User: Here are a GNAT family N-acetyltransferase from Pseudomonas and a 75-residue minibinder.

Target: MPMHTTEDMLKAEDRTHTFAVLLTEYLKEAFSYKRPAVTLGISPCTVCAKTAKYDLYFRVTPPSALDWESNTLVVSRIGFTQKRRGYGKDLMQFLTGVAPSLPYTHICIEQANLDAKAFGTKLGFTRLGESNNMLASVEEVLKHLR

Starting binder: SQEEAREAFYRQRDEKNISLESRQAIYNYPFYIELEGDRLVFHLQGHSFTDKESFEAFVRENGLDALLPFADFLQ

Here is the predicted structure of the unmutated complex.
């Protein structure tokens, strides 16, 4: 399939910046932060946010790829200092809510540990083969958030 | 700082004349980079690498050779 042109890679970075802006506004409100520590990752198409309250890392893959990652928002790390406060579920409400704006149609929890697998299963994620990656469509997650 | 490391990554990519094919490969794989202290950590397909030789071996074993030029960014 066609490789990413220079223009495609710049558009992918613009898309990543859009996600970072949306995530910033979400975290400011959800955690009452003035500066929620949202930054672009070192590698292309990545966004991270790390404070005393959370540790989040996302890959915002370009839509031009033909594999599952092309239409998928990938959660590479999801951690909250205070457990069982609904923060993970609330984050998923955010991710599904902004999905049309980017866009993306799927969410992946990458390299999920046991807790993340249990969390993902409750929200309609299923394992990709024998991997530790969990995948769900945005629609499936929305059904489970209700 | 992470922003300084990001800028250095893009500058080195350009200075090393990394091919378009290799630049594109980062967008296609579960690959991301973190700064741990003052050194880079590469995360690729659920594995973490801080040294050049280990990263090169993994990339060759798994047919990800387009990523080999980035090995020089590690110690």
């Amino acid at each position: 399939m066609p490789m990413h042109t220079t223009e495609d890679m710049l558009k992918a970075e613009d898309r990543t910046h859009t996600f970072a802006v949306l995530l910033t506004e979400y975290l400011k409100e959800a955690f009452s932060y003035k500066r929620p520590a949202v930054t672009l990752g070192i590698s292309p198409c990545t966004v991270c946010a790390k404070t005393a309250k959370y540790d989040l890392y996302f890959r915002v893959t370009p839509p031009s790829a033909l594999d599952w990652e092309s239409n998928t928002l990938v959660v590479s790390r999801i951690g909250f200092t205070q457990k069982r406060r609904g923060y993970g579920k609330d984050l998923m409400q955010f991710l599904t809510g902004v999905a049309p704006s980017l866009p993306y149609t799927h969410i992946c929890i990458e390299q999920a540990n046991l807790d993340a697998k249990a969390f993902g299963t409750k929200l309609g994620f299923t394992r990709l083969g024998e991997s530790n990656n969990m995948l769900a469509s945005v629609e499936e997650v929305l059904k489970h958030l209700r | 700082s992470q922003e300084e490391a990001r800028e250095a990554f893009y500058r080195q990519r350009d200075e090393k004349n990394i091919s378009l094919e290799s630049r594109q490969a980062i967008y296609n794989y579960p690959f991301y980079i973190e700064l741990e202290g003052d050194r880079l950590v590469f995360h690729l397909q659920g594995h973490s690498f801080t040294d050049k030789e280990s990263f090169e071996a993994f990339v060759r074993e798994n047919g990800l050779d387009a990523l080999l030029p980035f090995a020089d960014f590690l110690q």

How does the binder sit?

Advisor: All structures and binding outcomes here are computed, not measured. The binder's first helix lies along the target's L40 to P44 stretch, with R6 and Y10 reaching target E13. Its second helix meets target M3, H4 and M9. Its first strand makes backbone hydrogen bonds to target S43 and Y57, and a salt bridge to target R77. Each step swaps binder residues in the reference, the best design so far.

User: Does the binder bind better with I26V and Y29W?

Advisor: No, predicted binding is about the same, so the starting design remains the reference. In the second helix, valine only grazes target P44, where isoleucine rests against it. In the following loop, tryptophan loses Y29's backbone hydrogen bond to target R59.

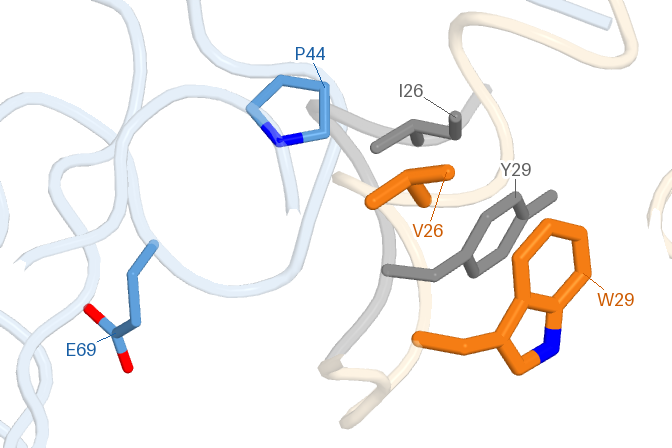
Y29W and I26V near target P44 and E69, with old side chains gray, new ones orange and target residues blue. Each close-up shows one of several predicted models, with close polar atoms joined by dashes; some don't hold up in repeat predictions, and the text doesn't count them.

User: True or false: E34D with Q45R changes binding very little.

Advisor: False; predicted binding improves, and this becomes the reference. On the first strand, the shorter aspartate keeps the salt bridge to target R77 but leaves target Y57. Loop position 45 only brushes target Q111 either way. Binder Q2 and R6 also lose polar contacts, so the contacts don't explain the gain.

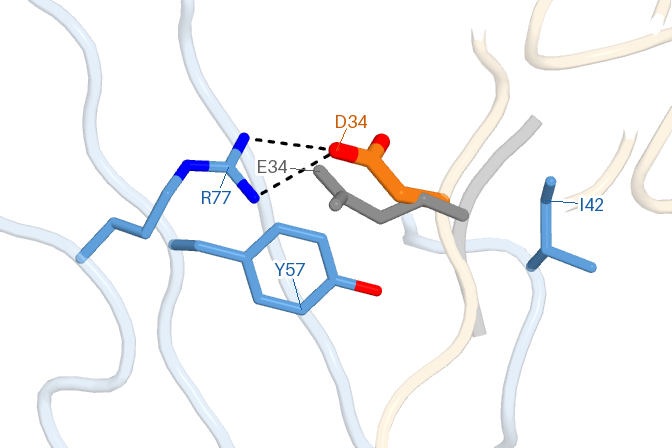
E34D with target I42, Y57 and R77.

User: How does F31Y change binding?

Advisor: It erodes predicted binding, so F31 stays. This first-strand phenylalanine skims target R59 and E110, while tyrosine skims target S43 and R59. The added hydroxyl finds no partner on the target, but such faint contacts leave the cause unclear.

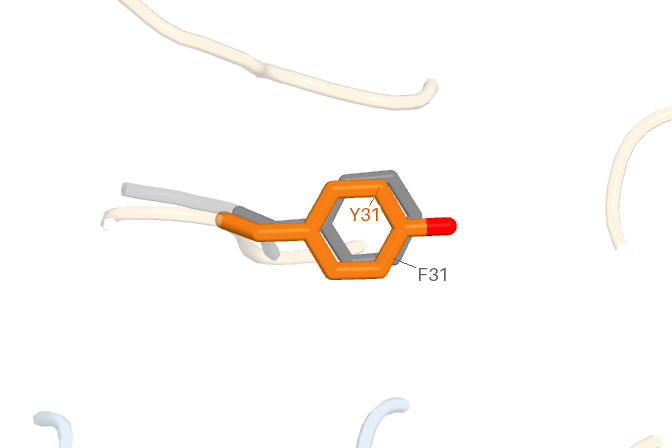
F31Y, with no target residue close enough to draw.

User: Is the binder worse after P30G?

Advisor: No, it is predicted to bind better, and the swap is kept. The loop gives up proline's packing against target E110, while binder F9 gains contact with target P44 and binder L20 with target M3. Binder Y27 loses a hydrogen bond to target E13. Glycine's flexibility may let the helices settle better.

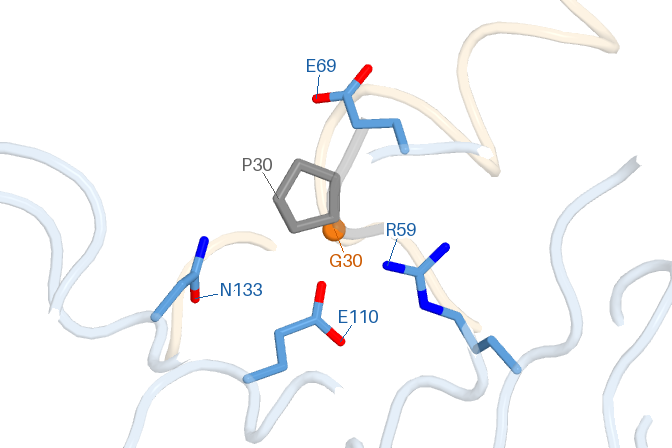
P30G with target R59, E69, E110 and N133.

User: Do Q2D and Y27F improve binding?

Advisor: No, predicted binding is far worse, and both are dropped. Near the start of the first helix, aspartate loses Q2's light contacts around target T39 to I42. In the second helix, phenylalanine keeps target M9, C45 and P62 but loses P44. Binder A5 and F9 also slip off target I42 and P44. Neither swap can be blamed alone.

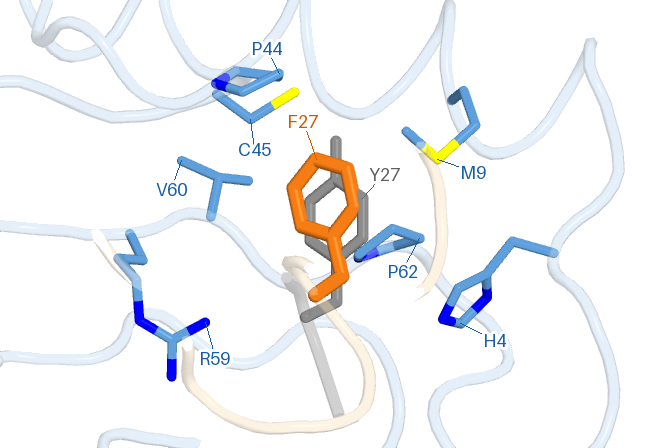
Y27F with target M9, P44, C45 and P62.

User: True or false: R6Y makes little difference.

Advisor: False; modelled binding deteriorates sharply, so R6 stays. This first-helix arginine lies along target L40, G41 and I42 and hydrogen-bonds to the G41 backbone. Tyrosine keeps only I42, and binder A5, F9 and Y10 lose packing too. A rigid ring probably cannot replace the long, flexible donor holding this helix down.

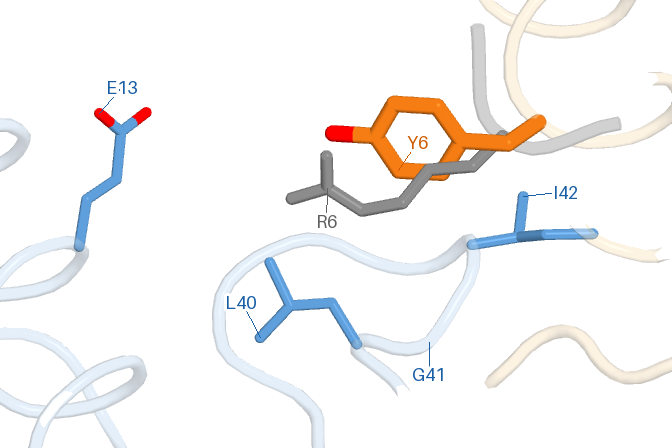
R6Y with target E13, L40, G41 and I42.

User: What do Q2S, Q24N, A25I and I33W do together?

Advisor: They severely erode predicted binding, leaving no reliable placement, and none is kept. In the reference, binder Q2 makes light contacts, Q24 hydrogen-bonds to the target H4 backbone, A25 touches target M1, and I33 sits against target I42 and S43. Tryptophan might crowd the strand pairing, but the culprit isn't isolated.

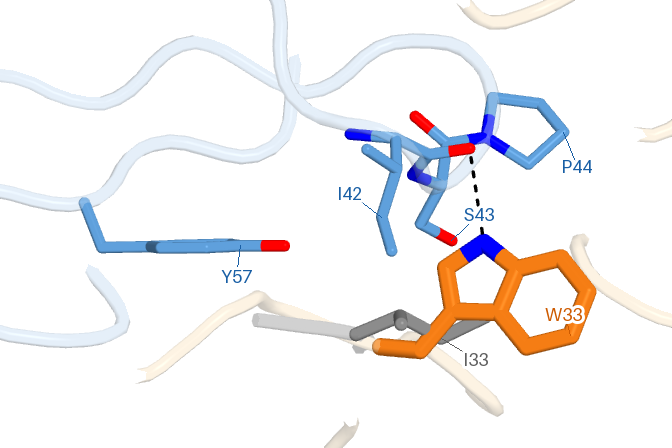
I33W with target I42, S43, P44 and Y57.

User: Is it a worse binder with Y27L?

Advisor: No, it is expected to bind better, and L27 joins the reference. Leucine retains tyrosine's contacts with target M9, P44 and C45, giving up P62. This largely nonpolar patch seems to need neither a ring nor a hydroxyl, and a compact aliphatic side chain may fit more easily.

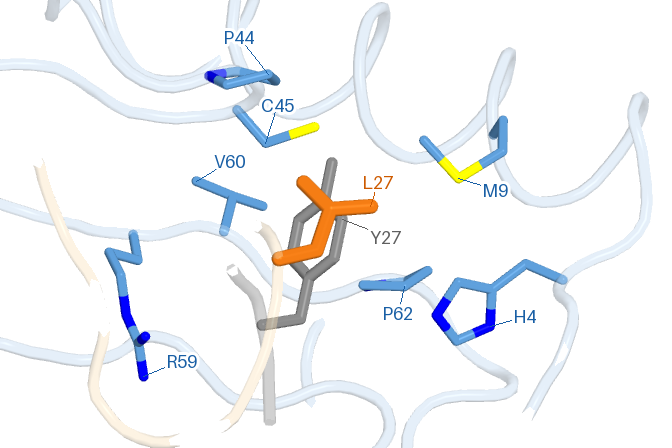
Y27L with target M9, P44, C45 and P62.

User: Does Q24K help?

Advisor: No, predicted binding is much worse, with no dependable complex, so Q24 stays. From the second helix, glutamine nestles against target M3 and H4 and hydrogen-bonds to the H4 backbone. Lysine is longer, charged and unable to accept hydrogen bonds, so it plausibly cannot reproduce that fit.

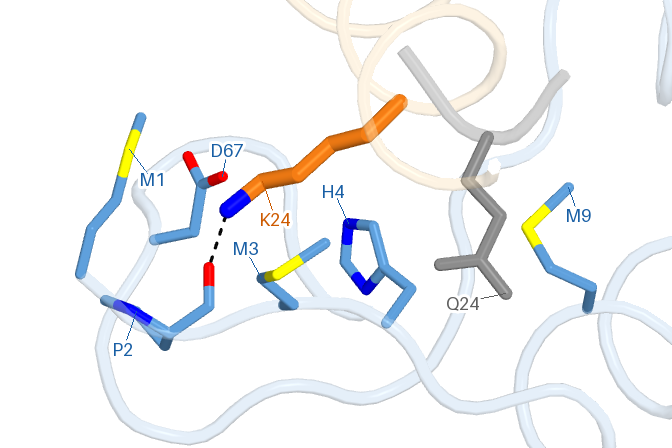
Q24K with target M3, H4 and M9.

User: True or false: A5W, Q12K, I33V and R45E together change little.

Advisor: False; predicted binding improves, and all four carry forward. Tryptophan offers target I42 a broader surface than alanine does. Valine keeps the strand's backbone hydrogen bonds and lies against target I42 and S43. Position 12 has no lasting target contact, and 45 stays peripheral. Binder R6 also regains its salt bridge to target E13. The credit belongs to the set.

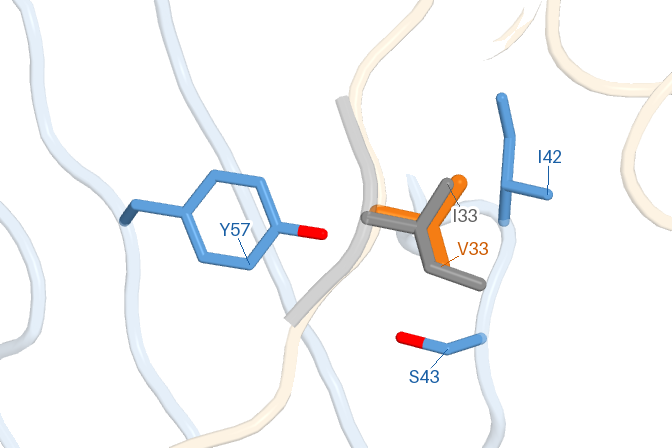
I33V with target I42, S43 and Y57.

User: How do Y29N and E45R affect binding?

Advisor: They boost it in the prediction, giving a new reference. Both loop positions are marginal: 29 shifts from grazing target M1 to grazing target E69, and 45 stays by target Q111. Elsewhere, binder R13 gains a salt bridge to target E13 and binder D34 meets target Y57, while some other packing is lost. The benefit may be indirect.

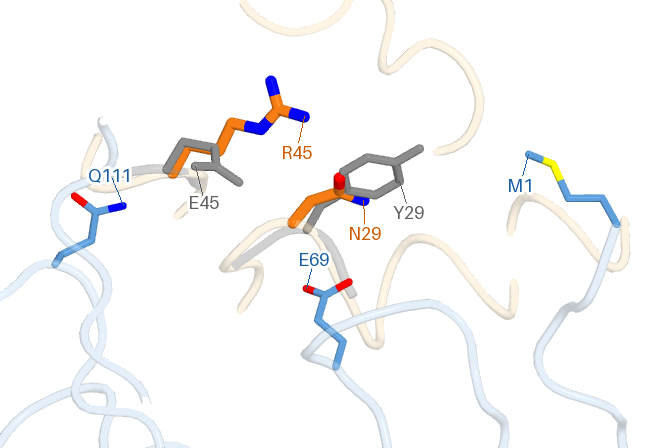
Y29N and E45R with target M1, E69 and Q111.

User: Is the binder worse with L40W and G46T?

Advisor: Yes, it is predicted to bind far worse, with no trustworthy docking, and neither is kept. Binder L40, on the second strand, only brushes target I42, as loop residue G46 does target Q111. The larger side chains might disturb the binder's own fold, but the contacts don't settle it.

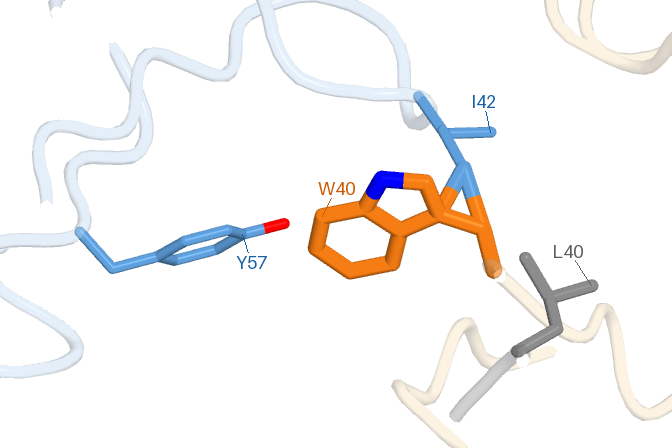
L40W with target I42 and Y57.

User: Does it bind better with W5F?

Advisor: No, computed binding is worse, so W5 stays. Both rings lean on target I42, but with phenylalanine the binder's R13 salt bridge to target E13 and its D34 contact with target Y57 disappear, despite some new packing nearby. The larger ring may position the first helix better.

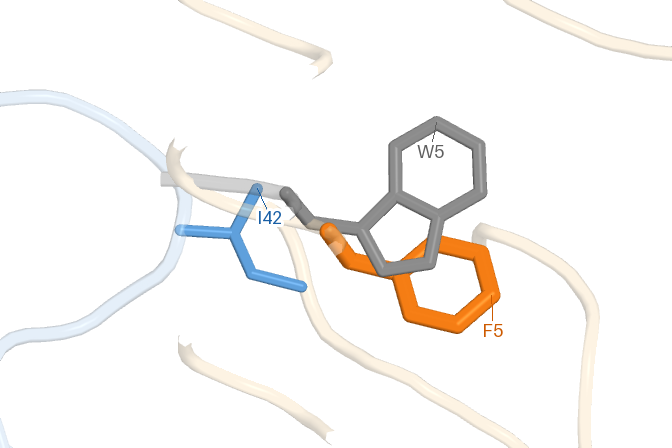
W5F with target I42.

User: True or false: R6T with L40M leaves binding much as it is.

Advisor: False; predicted binding collapses, no convincing arrangement remains, and both are discarded. Threonine is too short to copy R6's reach to the target G41 backbone and cannot form its salt bridge with target E13. That fits the R6Y result, although methionine at binder position 40, beside target I42, may contribute.

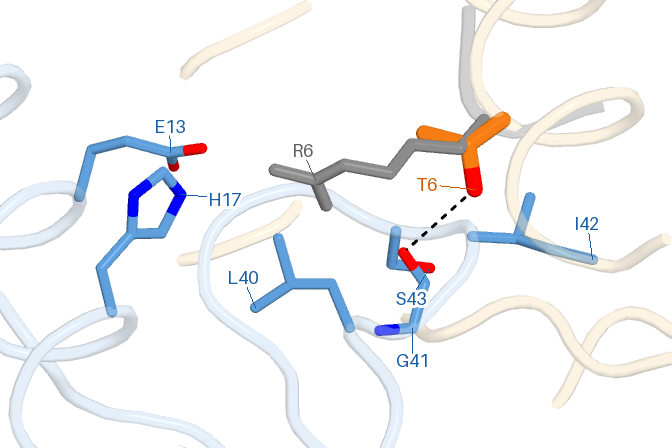
R6T with target E13, L40, G41 and I42.

User: What does R23Y do to binding?

Advisor: It erodes predicted binding badly, so R23 stays. This second-helix arginine hardly reaches target M9, whereas tyrosine presses on target M9 and P44 and hydrogen-bonds to target E13. Binder Y32 loses contact with target R59. The added contacts don't explain the drop; losing a positive charge near E13 might matter.

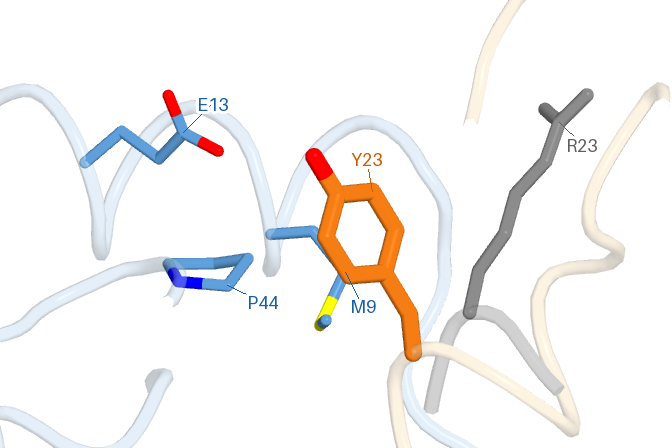
R23Y with target M9, E13 and P44.

User: Is the binder worse after V33N?

Advisor: Yes, far worse in the prediction, with no well-defined complex, so V33 stays. Valine lies against target I42 and S43 while its backbone pairs with target S43 and Y57. Like isoleucine, it is nonpolar and favors strands. Asparagine is neither, which probably undermines both packing and pairing.

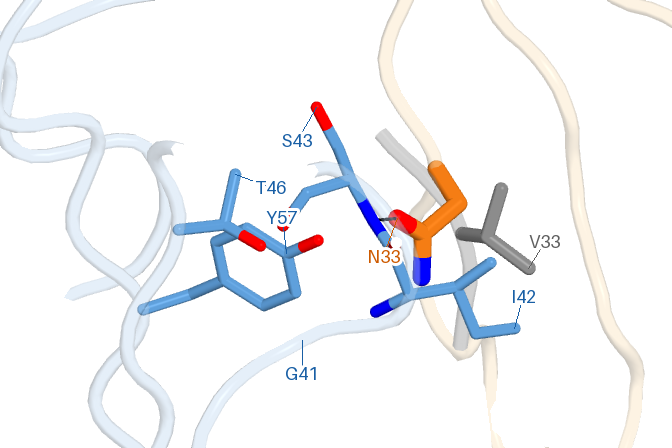
V33N with target I42, S43 and Y57.

User: Does H43Q improve binding?

Advisor: No, modelled binding is much worse, and H43 stays. On the second strand, histidine lightly touches target R77, while glutamine holds no lasting contact. Binder Y10's packing and R13's salt bridge with target E13 also go, suggesting a wider shift in how the binder sits.

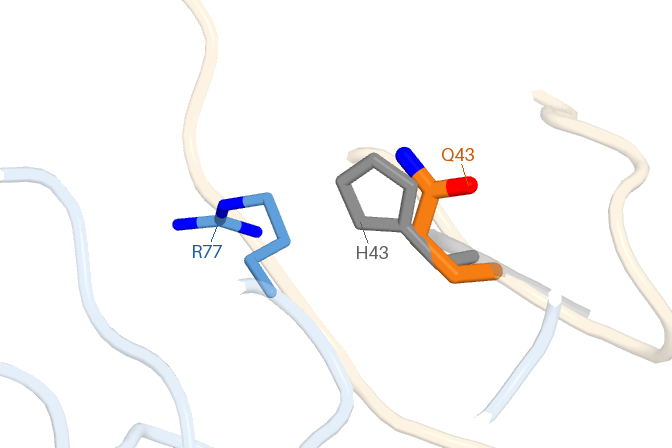
H43Q with target R77.

User: True or false: L20A changes binding very little.

Advisor: False; predicted binding deteriorates, so L20 stays. This second-helix leucine skims target H4, T6 and M9, whereas alanine only just reaches target M3. Binder F9 loses target S43, and binder Y10 and R13 lose contacts with target E13. Leucine's bulk may help seat both helices.

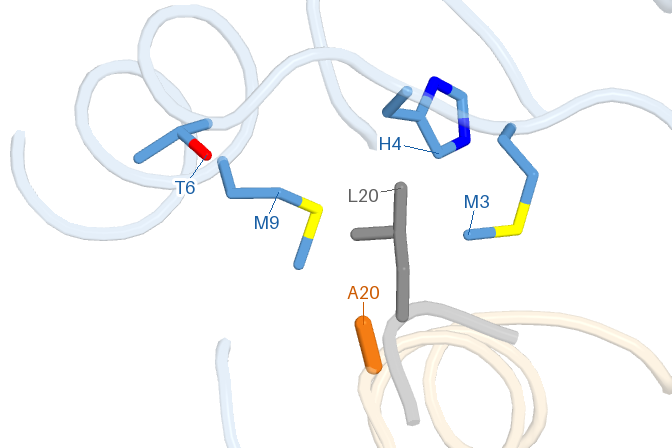
L20A with target M3, H4, T6 and M9.

User: How do F9L and R45K change binding?

Advisor: They erode predicted binding heavily, leaving the binder's placement uncertain, and the reference stands. Binder F9 spreads from the first helix across target I42, S43 and P44, while R45 only grazes target Q111. Losing the broad ring is the likelier cause, though it isn't tested alone.

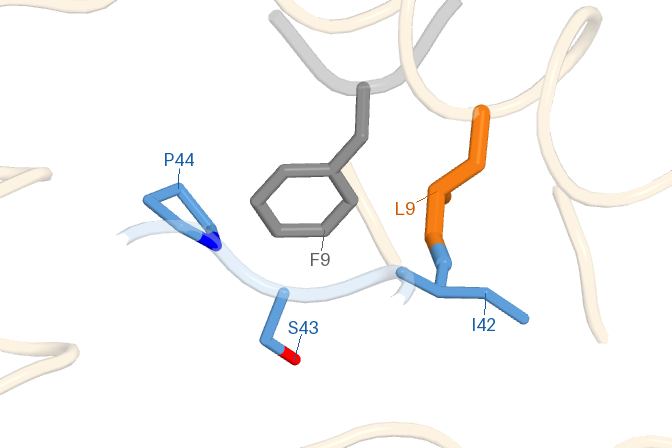
F9L with target I42, S43 and P44.

User: Which design is best overall?

Advisor: The one reached with Y29N and E45R. Relative to the start it carries A5W, Q12K, Y27L, Y29N, P30G, I33V, E34D and Q45R. It is predicted to bind far better, with a confidently modelled interface.

Final binder: SQEEWREAFYRKRDEKNISLESRQAILNNGFYVDLEGDRLVFHLRGHSFTDKESFEAFVRENGLDALLPFADFLQ

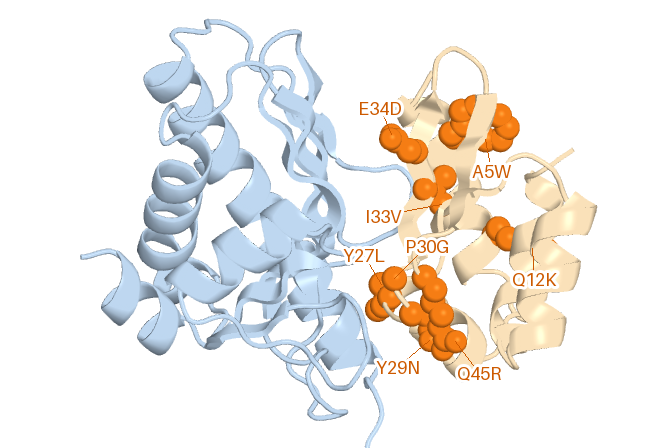
The final complex, with the target pale blue, the binder pale orange and side chains that differ from the start as orange spheres.

User: What does this target want from a binder?

Advisor: The predictions favor nonpolar cover over target I42 to P44: large aromatics at binder positions 5 and 9, and a branched, strand-forming residue at 33 whose backbone pairs with target S43 and Y57. They favor leucine at binder 27 against target M9, P44 and C45, leucine at 20, and glycine in the loop at 30.

Polar contacts surround this core. Binder R6 and R13 pair with target E13, R6 also holds the target G41 backbone, binder Q24 holds the target H4 backbone, and binder D34 pairs with target R77.

The predictions disfavor tyrosine at binder 6, 23 or 31, lysine at 24, asparagine at 33 and glutamine at 43. Even lightly touching residues can matter, and extra contacts alone don't ensure better predicted binding.